The target is a lipocalin-like domain-containing protein.

Target sequence: MKKTLLIITIVSLAFVQCGKDSDPFMIKNGSIGNLTNQIKIKQIDSIFATDSIVKINSSPNALETQGEVEIYEKGGKQLLLLSPDDENDPNSTVKNIQVFDSRYKTEKGLNSASTWKDVKANYTIANIETTINAVVVFLKETDVYLTIDKKSLPEELRYNMDLKVEASQIPDEATFKYFMIGWESAEK

Starting binder: DERRRRRHRNLQTFYRVAMAYLRDSRDDDDDVSPEAFGKFLMSLAERNPDVSKEDAERAYQDYLAQ

Predicted complex (target, then binder):
Amino acid sequence: MKKTLLIITIVSLAFVQCGKDSDPFMIKNGSIGNLTNQIKIKQIDSIFATDSIVKINSSPNALETQGEVEIYEKGGKQLLLLSPDDENDPNSTVKNIQVFDSRYKTEKGLNSASTWKDVKANYTIANIETTINAVVVFLKETDVYLTIDKKSLPEELRYNMDLKVEASQIPDEATFKYFMIGWESAEK
Amino acid sequence: DERRRRRHRNLQTFYRVAMAYLRDSRDDDDDVSPEAFGKFLMSLAERNPDVSKEDAERAYQDYLAQ
């Protein structure tokens, strides 16, 4: 049994090494391209070795961890913003990712340039919460969550944080202010 | 067991919404008073049965520590 598990693991690693390139822009639960929810902060330089990496050592608020990492492709276009679970632990993982580049897409084709119509066509809404200027949308069975500016909503919905915004009240053409991936903290 | 996992997910959702509030306010150049943020956190916790007032207070104190 232990030897069989070891053989299966080795075969899986060899399968990953097949000559077919993995899609560097595919979003799956637990991964975006070669970055996974198991990758440690100390490994980020290796994962993005061909990109420009800018490490930010200060956070403007306590709920964001320090040590955010900006990822830029050659030529200067921002790809990602990575937020570590614990900036003081190089063995911690990434907890939050903002996606800036629409080449990143889910298996169902959702990307940062998609619309609310695309979301409703392919995903079940888990929850919608309201901030002062935005709605935050959580989806079932995907790590992606979205922020939609209230300027995209009918005026009667824009100014009351206590109003429950329903999925049907968001216009089909609404776009996302933030396209986010959230991964669970490693331990409760 | 399922109750504990639901509580964990709801707490993570709570923090993500709180962070979205702060990020969005900063990006829109809106001043957020500590009092307004504290009221928002309490209101958000009241809507989420697995998020306690203690959780909201802890998040508020973390915000103030900056």

Nothing here was measured: every structure and every effect on binding comes from a computational prediction.

## Trial 1

What happens to affinity when V17A and D62N are introduced into the binder? Predicted affinity falls sharply.

In the starting design, our first baseline, Val17 on helix 1 rests against the target's Glu129 and Phe138, while Asp62 on helix 3 only grazes target Ala62. The variant cannot be placed reliably. Shrinking valine plausibly removes useful nonpolar contact, though the two mutations are not tested separately.

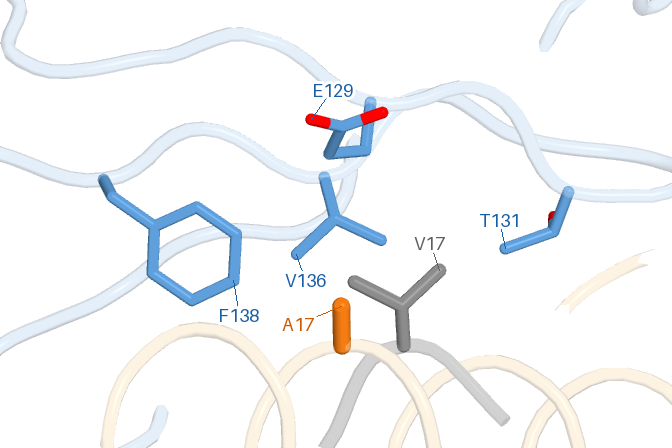
V17A, with the old side chain in gray, the new one in orange, and target Glu129, Thr131, Val136 and Phe138 in blue. Each close-up shows one of several predicted models, with close polar atoms joined by dashes; the text counts only contacts that most of the models share.

## Trial 2

What's the verdict on Q12M, Y21Q and D62R? Unfavourable, with much weaker predicted binding.

The baseline's Gln12 hydrogen-bonds to target Ser185, and its Tyr21 lies against target Thr131, Ile132 and Met161. No dependable binding arrangement emerges for the variant. Methionine lacks glutamine's hydrogen-bonding amide and glutamine lacks tyrosine's broad ring, so either loss could matter, as could the charge reversal at position 62.

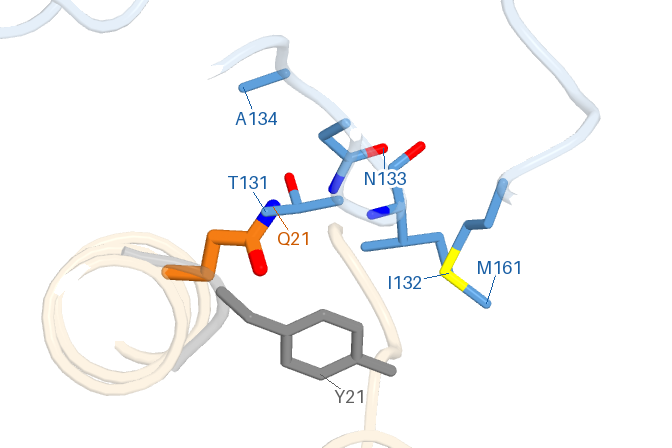
Y21Q, with the variant overlaid on the baseline's pose, near target Thr131, Ile132 and Met161.

## Trial 3

Is binding preserved, improved or reduced following L22K and L44Y? Reduced, the model predicts.

Binder position 22 trades contact with target Leu63 for a salt bridge to Glu68. Leu44 touches target Glu129, but Tyr44 finds no consistent partner. The binder also shifts, taking its Tyr15 and Met19 off target Leu63. The new charge pair apparently cannot make up for what is lost.

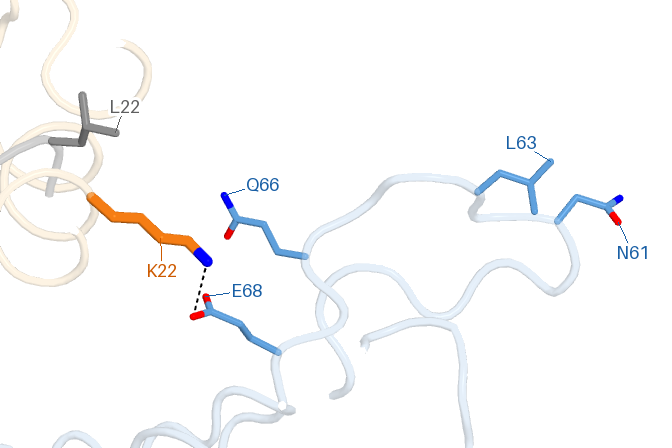
L22K beside target Asn61, Leu63, Gln66 and Glu68.

## Trial 4

Is the combination of M19F, F37L and Y63M an upgrade? Yes, a predicted upgrade.

Whereas Met19 touches Leu63 in a target loop, Phe19 reaches target Thr65 and the strand residues Ser83, Lys95, Asn96 and Met180. Leu37 keeps its predecessor's contact with target Leu63, and Met63 only skims the surface. Binder His8 also gains a hydrogen bond to target Glu184. The ring's wider reach may explain the gain, but no mutation is isolated. All three enter the baseline.

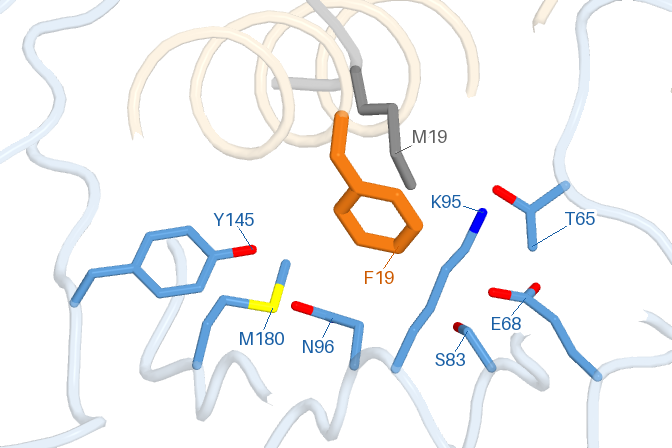
M19F among target Thr65, Ser83, Lys95, Asn96 and Met180.

## Trial 5

What's the likely effect of R26N and R47T? A large loss in binding is expected.

Both binder arginines form salt bridges in the baseline, Arg26 with target Glu68 and Arg47 with target Glu129. Their replacements are short and uncharged, so they probably cannot hold these acidic partners. The model finds no convincing fit for the variant.

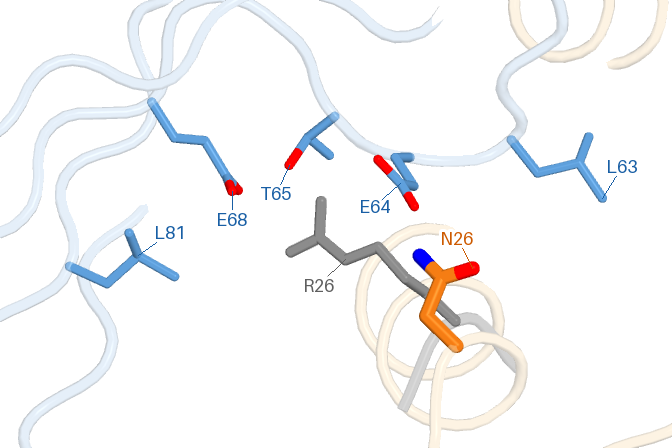
R26N near target Glu64, Thr65 and Glu68.

## Trial 6

What happens to affinity with L22F and P34D? Computed affinity drops steeply.

The binder's Leu22 and Pro34 only brush target Leu63, and the variant's placement is uncertain, so the contacts do not explain the drop. A bulkier ring or a new charge might be awkward beside that nonpolar residue.

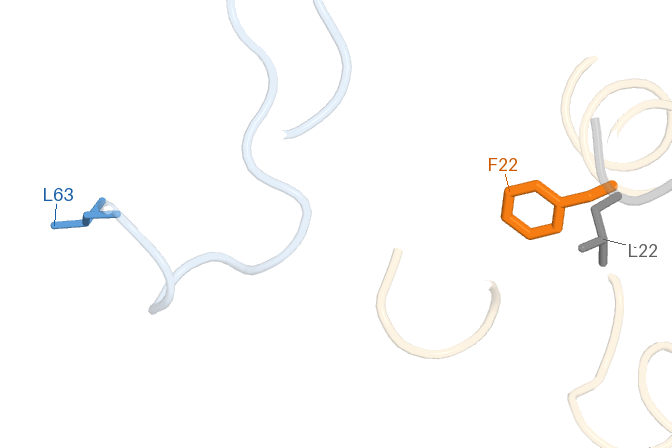
L22F next to target Leu63.

## Trial 7

What's the verdict on Q12R and L44Y? Strongly unfavourable for modelled binding.

Locally, both look attractive: Arg12 adds a salt bridge to target Glu184, and Tyr44 adds a hydrogen bond to target Glu129. Elsewhere, binder His8 and Phe19 lose close contact with target Glu184 and Thr65, respectively. These changes do not readily explain so large a setback, but they show that extra polar bonds need not improve a design.

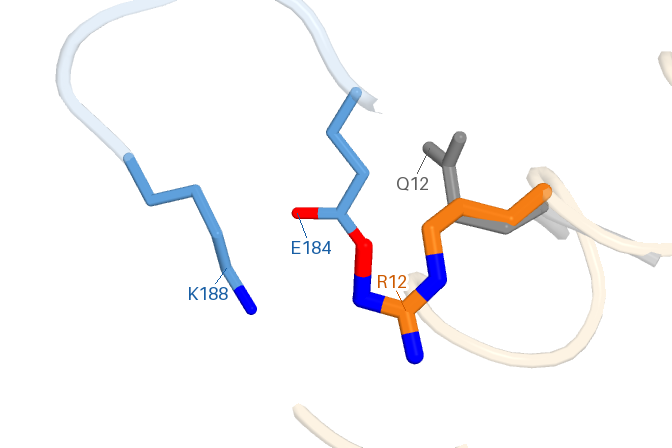
Q12R with target Glu184 and Lys188.

## Trial 8

Is binding preserved, improved or reduced following D24S and S25I? Improved, according to the prediction.

Binder position 24 gives up a salt bridge to target Lys177, and the serine instead hydrogen-bonds to target Asn133, with a backbone hydrogen bond to Tyr178. Ile25 has no lasting target contact. Binder Val17 now also meets target Val136, suggesting that a small, neutral residue at 24 lets the helix settle better, though Ile25 may contribute indirectly. Both mutations join the baseline.

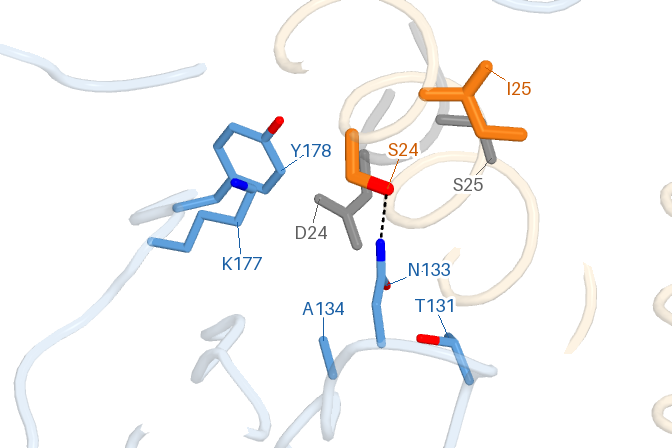
D24S and S25I near target Asn133, Lys177 and Tyr178.

## Trial 9

Is Y15L with R16Y an upgrade? No, more of a sidegrade in predicted binding.

Neither residue at binder position 15 engages the target consistently. Tyr16 covers the same target patch as Arg16, namely Phe138, Tyr145 and Gly182, and adds a hydrogen bond to the backbone of Trp183. A ring can apparently stand in for arginine's long side chain here. The baseline is unchanged.

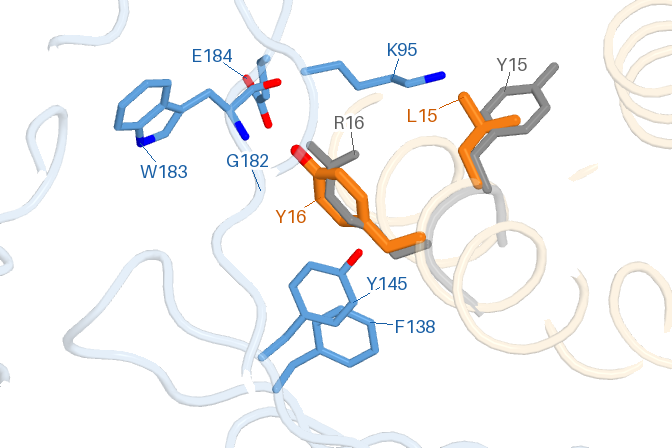
R16Y and Y15L with target Phe138, Tyr145, Gly182 and Trp183.

## Trial 10

What's the likely effect of H8N and V17E? Likely a severe loss, going by computed binding.

The baseline's His8 hydrogen-bonds to target Glu184, and its Val17 nestles against target Glu129, Val136 and Phe138. The variant has no trustworthy placement. Glutamate at 17 would put a negative charge beside both nonpolar residues and another acid, a plausible penalty, although replacing His8 may also cost something.

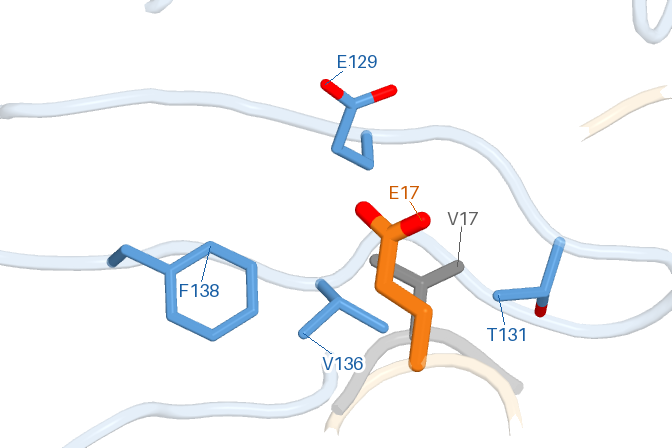
V17E facing target Glu129, Val136 and Phe138.

## Trial 11

What happens to affinity when A20N and R47F are introduced? It falls a long way in the prediction.

Binder Ala20 sits just within reach of target Val136, Thr147 and Tyr178, a largely nonpolar patch that may leave asparagine's amide short of partners. Binder Arg47 hydrogen-bonds to the target backbone at Thr130 and Met161, which a phenylalanine side chain cannot do. With no well-defined complex, either explanation remains open.

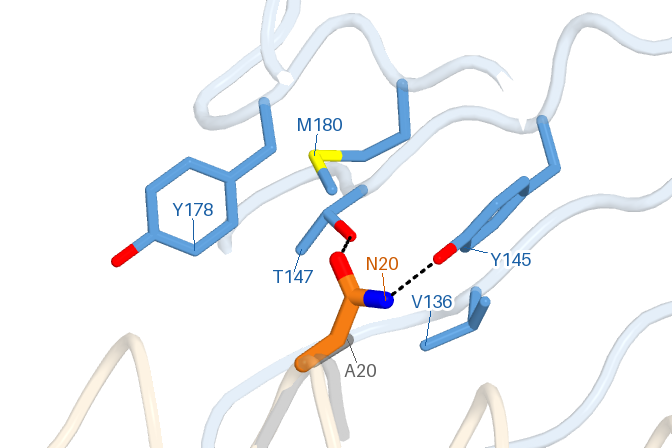
A20N among target Val136, Tyr145, Thr147, Tyr178 and Met180.

## Trial 12

What's the verdict on Y21K, R26Y and Q66L? Unfavourable: binding is expected to be far weaker.

The mutations remove the binder's ring from target Thr131, Ile132 and Asn133, and take away the charge that pairs with target Glu68. Binder Gln66 has only glancing contacts, making the other two likelier causes, but the model cannot position the variant with confidence.

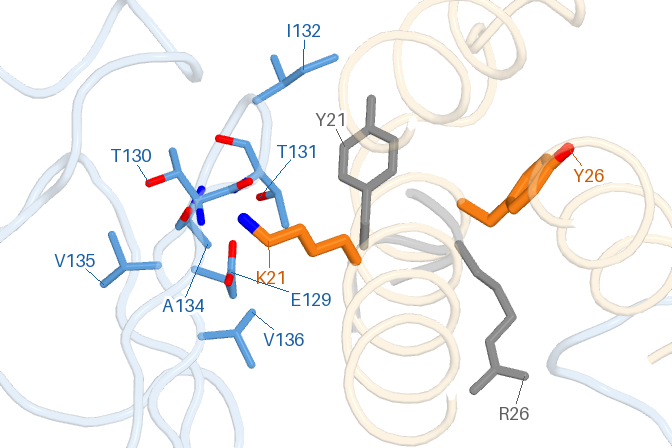
Y21K and R26Y, with the variant overlaid on the baseline's pose, and target residues including Thr131, Ile132 and Val136.

## Trial 13

Is binding preserved, improved or reduced following R47K and A65G? Preserved, as modelled.

Lys47 loses arginine's hydrogen bonds to the target backbone but stays loosely near target Glu129, Thr130 and Met161. Gly65 gives up only a faint contact with target Pro60. Those hydrogen bonds seem dispensable, perhaps because a positive charge remains near the glutamate. Neither mutation is kept.

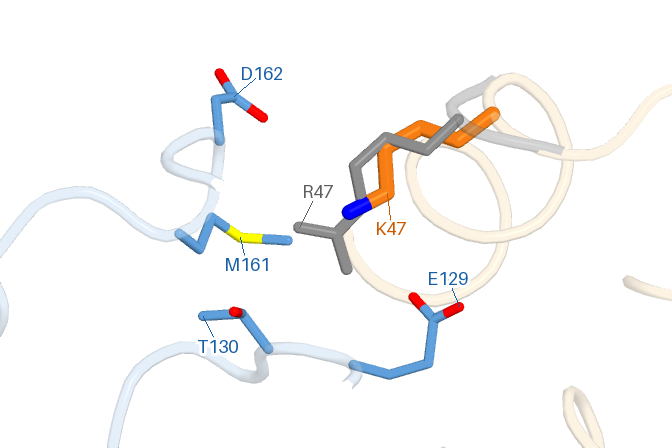
R47K beside target Glu129, Thr130, Met161 and Asp162.

## Trial 14

Do T13W, D27L and R47M make an upgrade? No, a major predicted downgrade.

The baseline's Thr13 touches target Phe138, and its Asp27 hydrogen-bonds to target Tyr178. Tryptophan may crowd the first site, leucine's side chain cannot hydrogen-bond at the second, and methionine removes the charge at binder position 47. The variant finds no clear place on the target, and the causes cannot be separated.

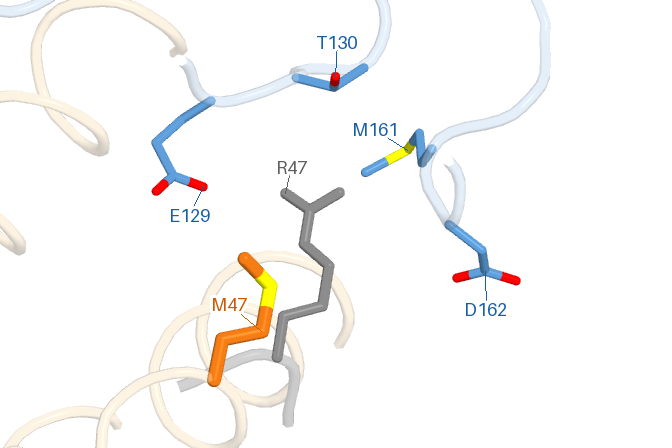
R47M near target Glu129, Thr130, Met161 and Asp162.

## Trial 15

What's the likely effect of F19M and A20I? A gain in binding is predicted.

Where alanine hardly reaches, Ile20 fits against Val136, Tyr145, Thr147, Tyr178 and Met180 on the target's strands. Position 19, back to methionine, makes only light contact. Binder His8 and Gln12 also gain hydrogen bonds to the backbone of target Ser185. Covering the patch with a branched nonpolar side chain probably helps, and removing the neighbouring ring may make room. Both mutations go into the baseline.

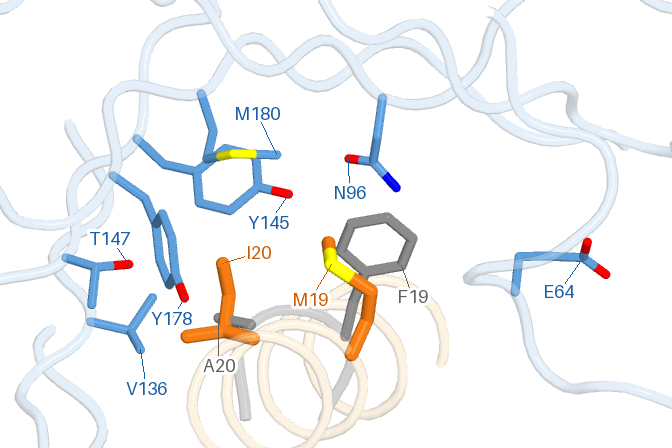
A20I and F19M with target Asn96, Val136, Tyr145, Thr147, Tyr178 and Met180.

## Trial 16

What happens to affinity with R16Y and R23K? Modelled affinity falls.

Tyr16 gains contact with target Phe138 but loses arginine's hydrogen bond to Asn96. Lys23 still meets target Gln98 and Tyr178 but lacks the salt bridge to Glu68. Binder Arg4 also loses its salt bridge to target Glu187. Since R16Y is tolerated in trial 9, the cost may depend on its companion mutation or the changed baseline.

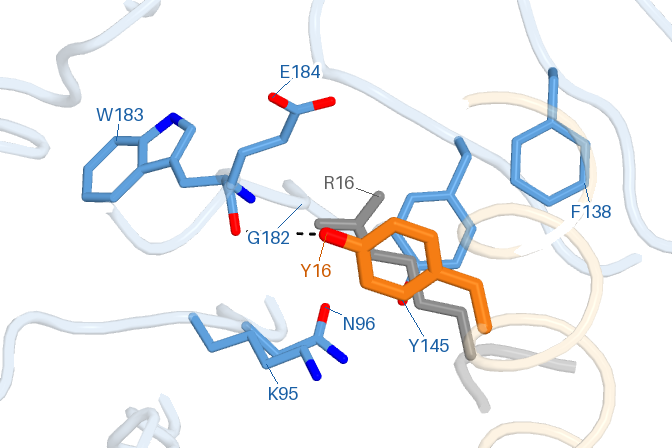
R16Y among target Asn96, Phe138, Tyr145, Gly182 and Trp183.

## Trial 17

What's the verdict on R23K, A36R and N48Y? Neutral. Predicted binding is about the same.

Lys23 again lacks the salt bridge to target Glu68, but keeps the hydrogen bonds with Gln98 and Tyr178 and reaches Met180. Tyr48 adds a hydrogen bond to target Glu129, while Arg36 grazes target Ile132. Either the bridge matters little or the new contacts offset its loss. The baseline stands.

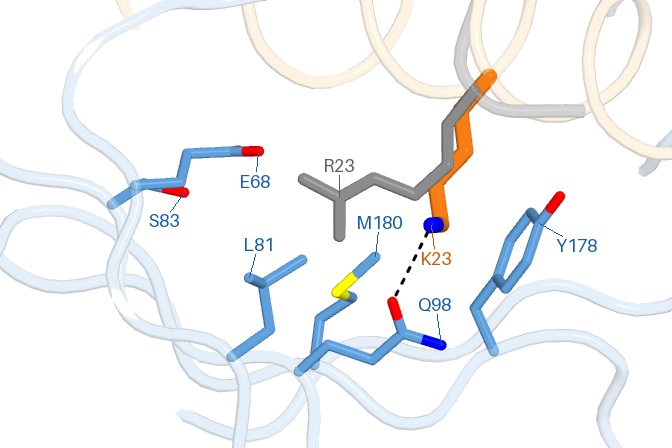
R23K near target Glu68, Gln98, Tyr178 and Met180.

## What this target wants

The best design comes from trial 15. It carries A20I, D24S, S25I, F37L and Y63M, has a confidently modelled interface, and is predicted to bind far better than the start.

Final binder: DERRRRRHRNLQTFYRVAMIYLRSIRDDDDDVSPEALGKFLMSLAERNPDVSKEDAERAYQDMLAQ

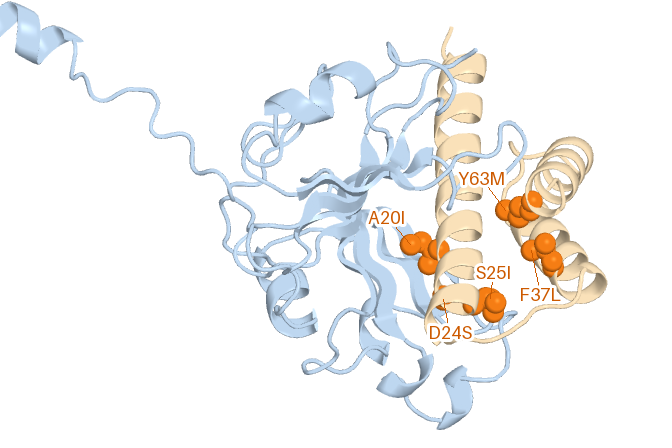
The whole final complex, with the target in pale blue, the binder in pale orange and side chains that differ from the start as orange spheres.

The predictions favour a binder whose helix 1 lays nonpolar side chains across the target's strands: Val17 against target Val136 and Phe138, and Ile20 on the patch around target Tyr145, Tyr178 and Met180. The binder's aromatic Tyr21 and Phe40 cover the target loops near Thr131.

Around this core, they favour matched polar groups. The binder's His8 and Gln12 hydrogen-bond to the target loop at Glu184 and Ser185, while its small Ser24 and its Asp27 engage target Tyr178. Long side chains suit binder positions 16 and 23, where arginine combines surface contact with hydrogen bonds. On helix 2, position 47 appears to prefer arginine or lysine near target Glu129.

The predictions disfavour designs that shrink or charge Val17, put asparagine at 20, remove the ring at 21, neutralise Arg26 or Arg47, or place tyrosine at 44. Each of these binder mutations comes with others, so they are leads to test singly.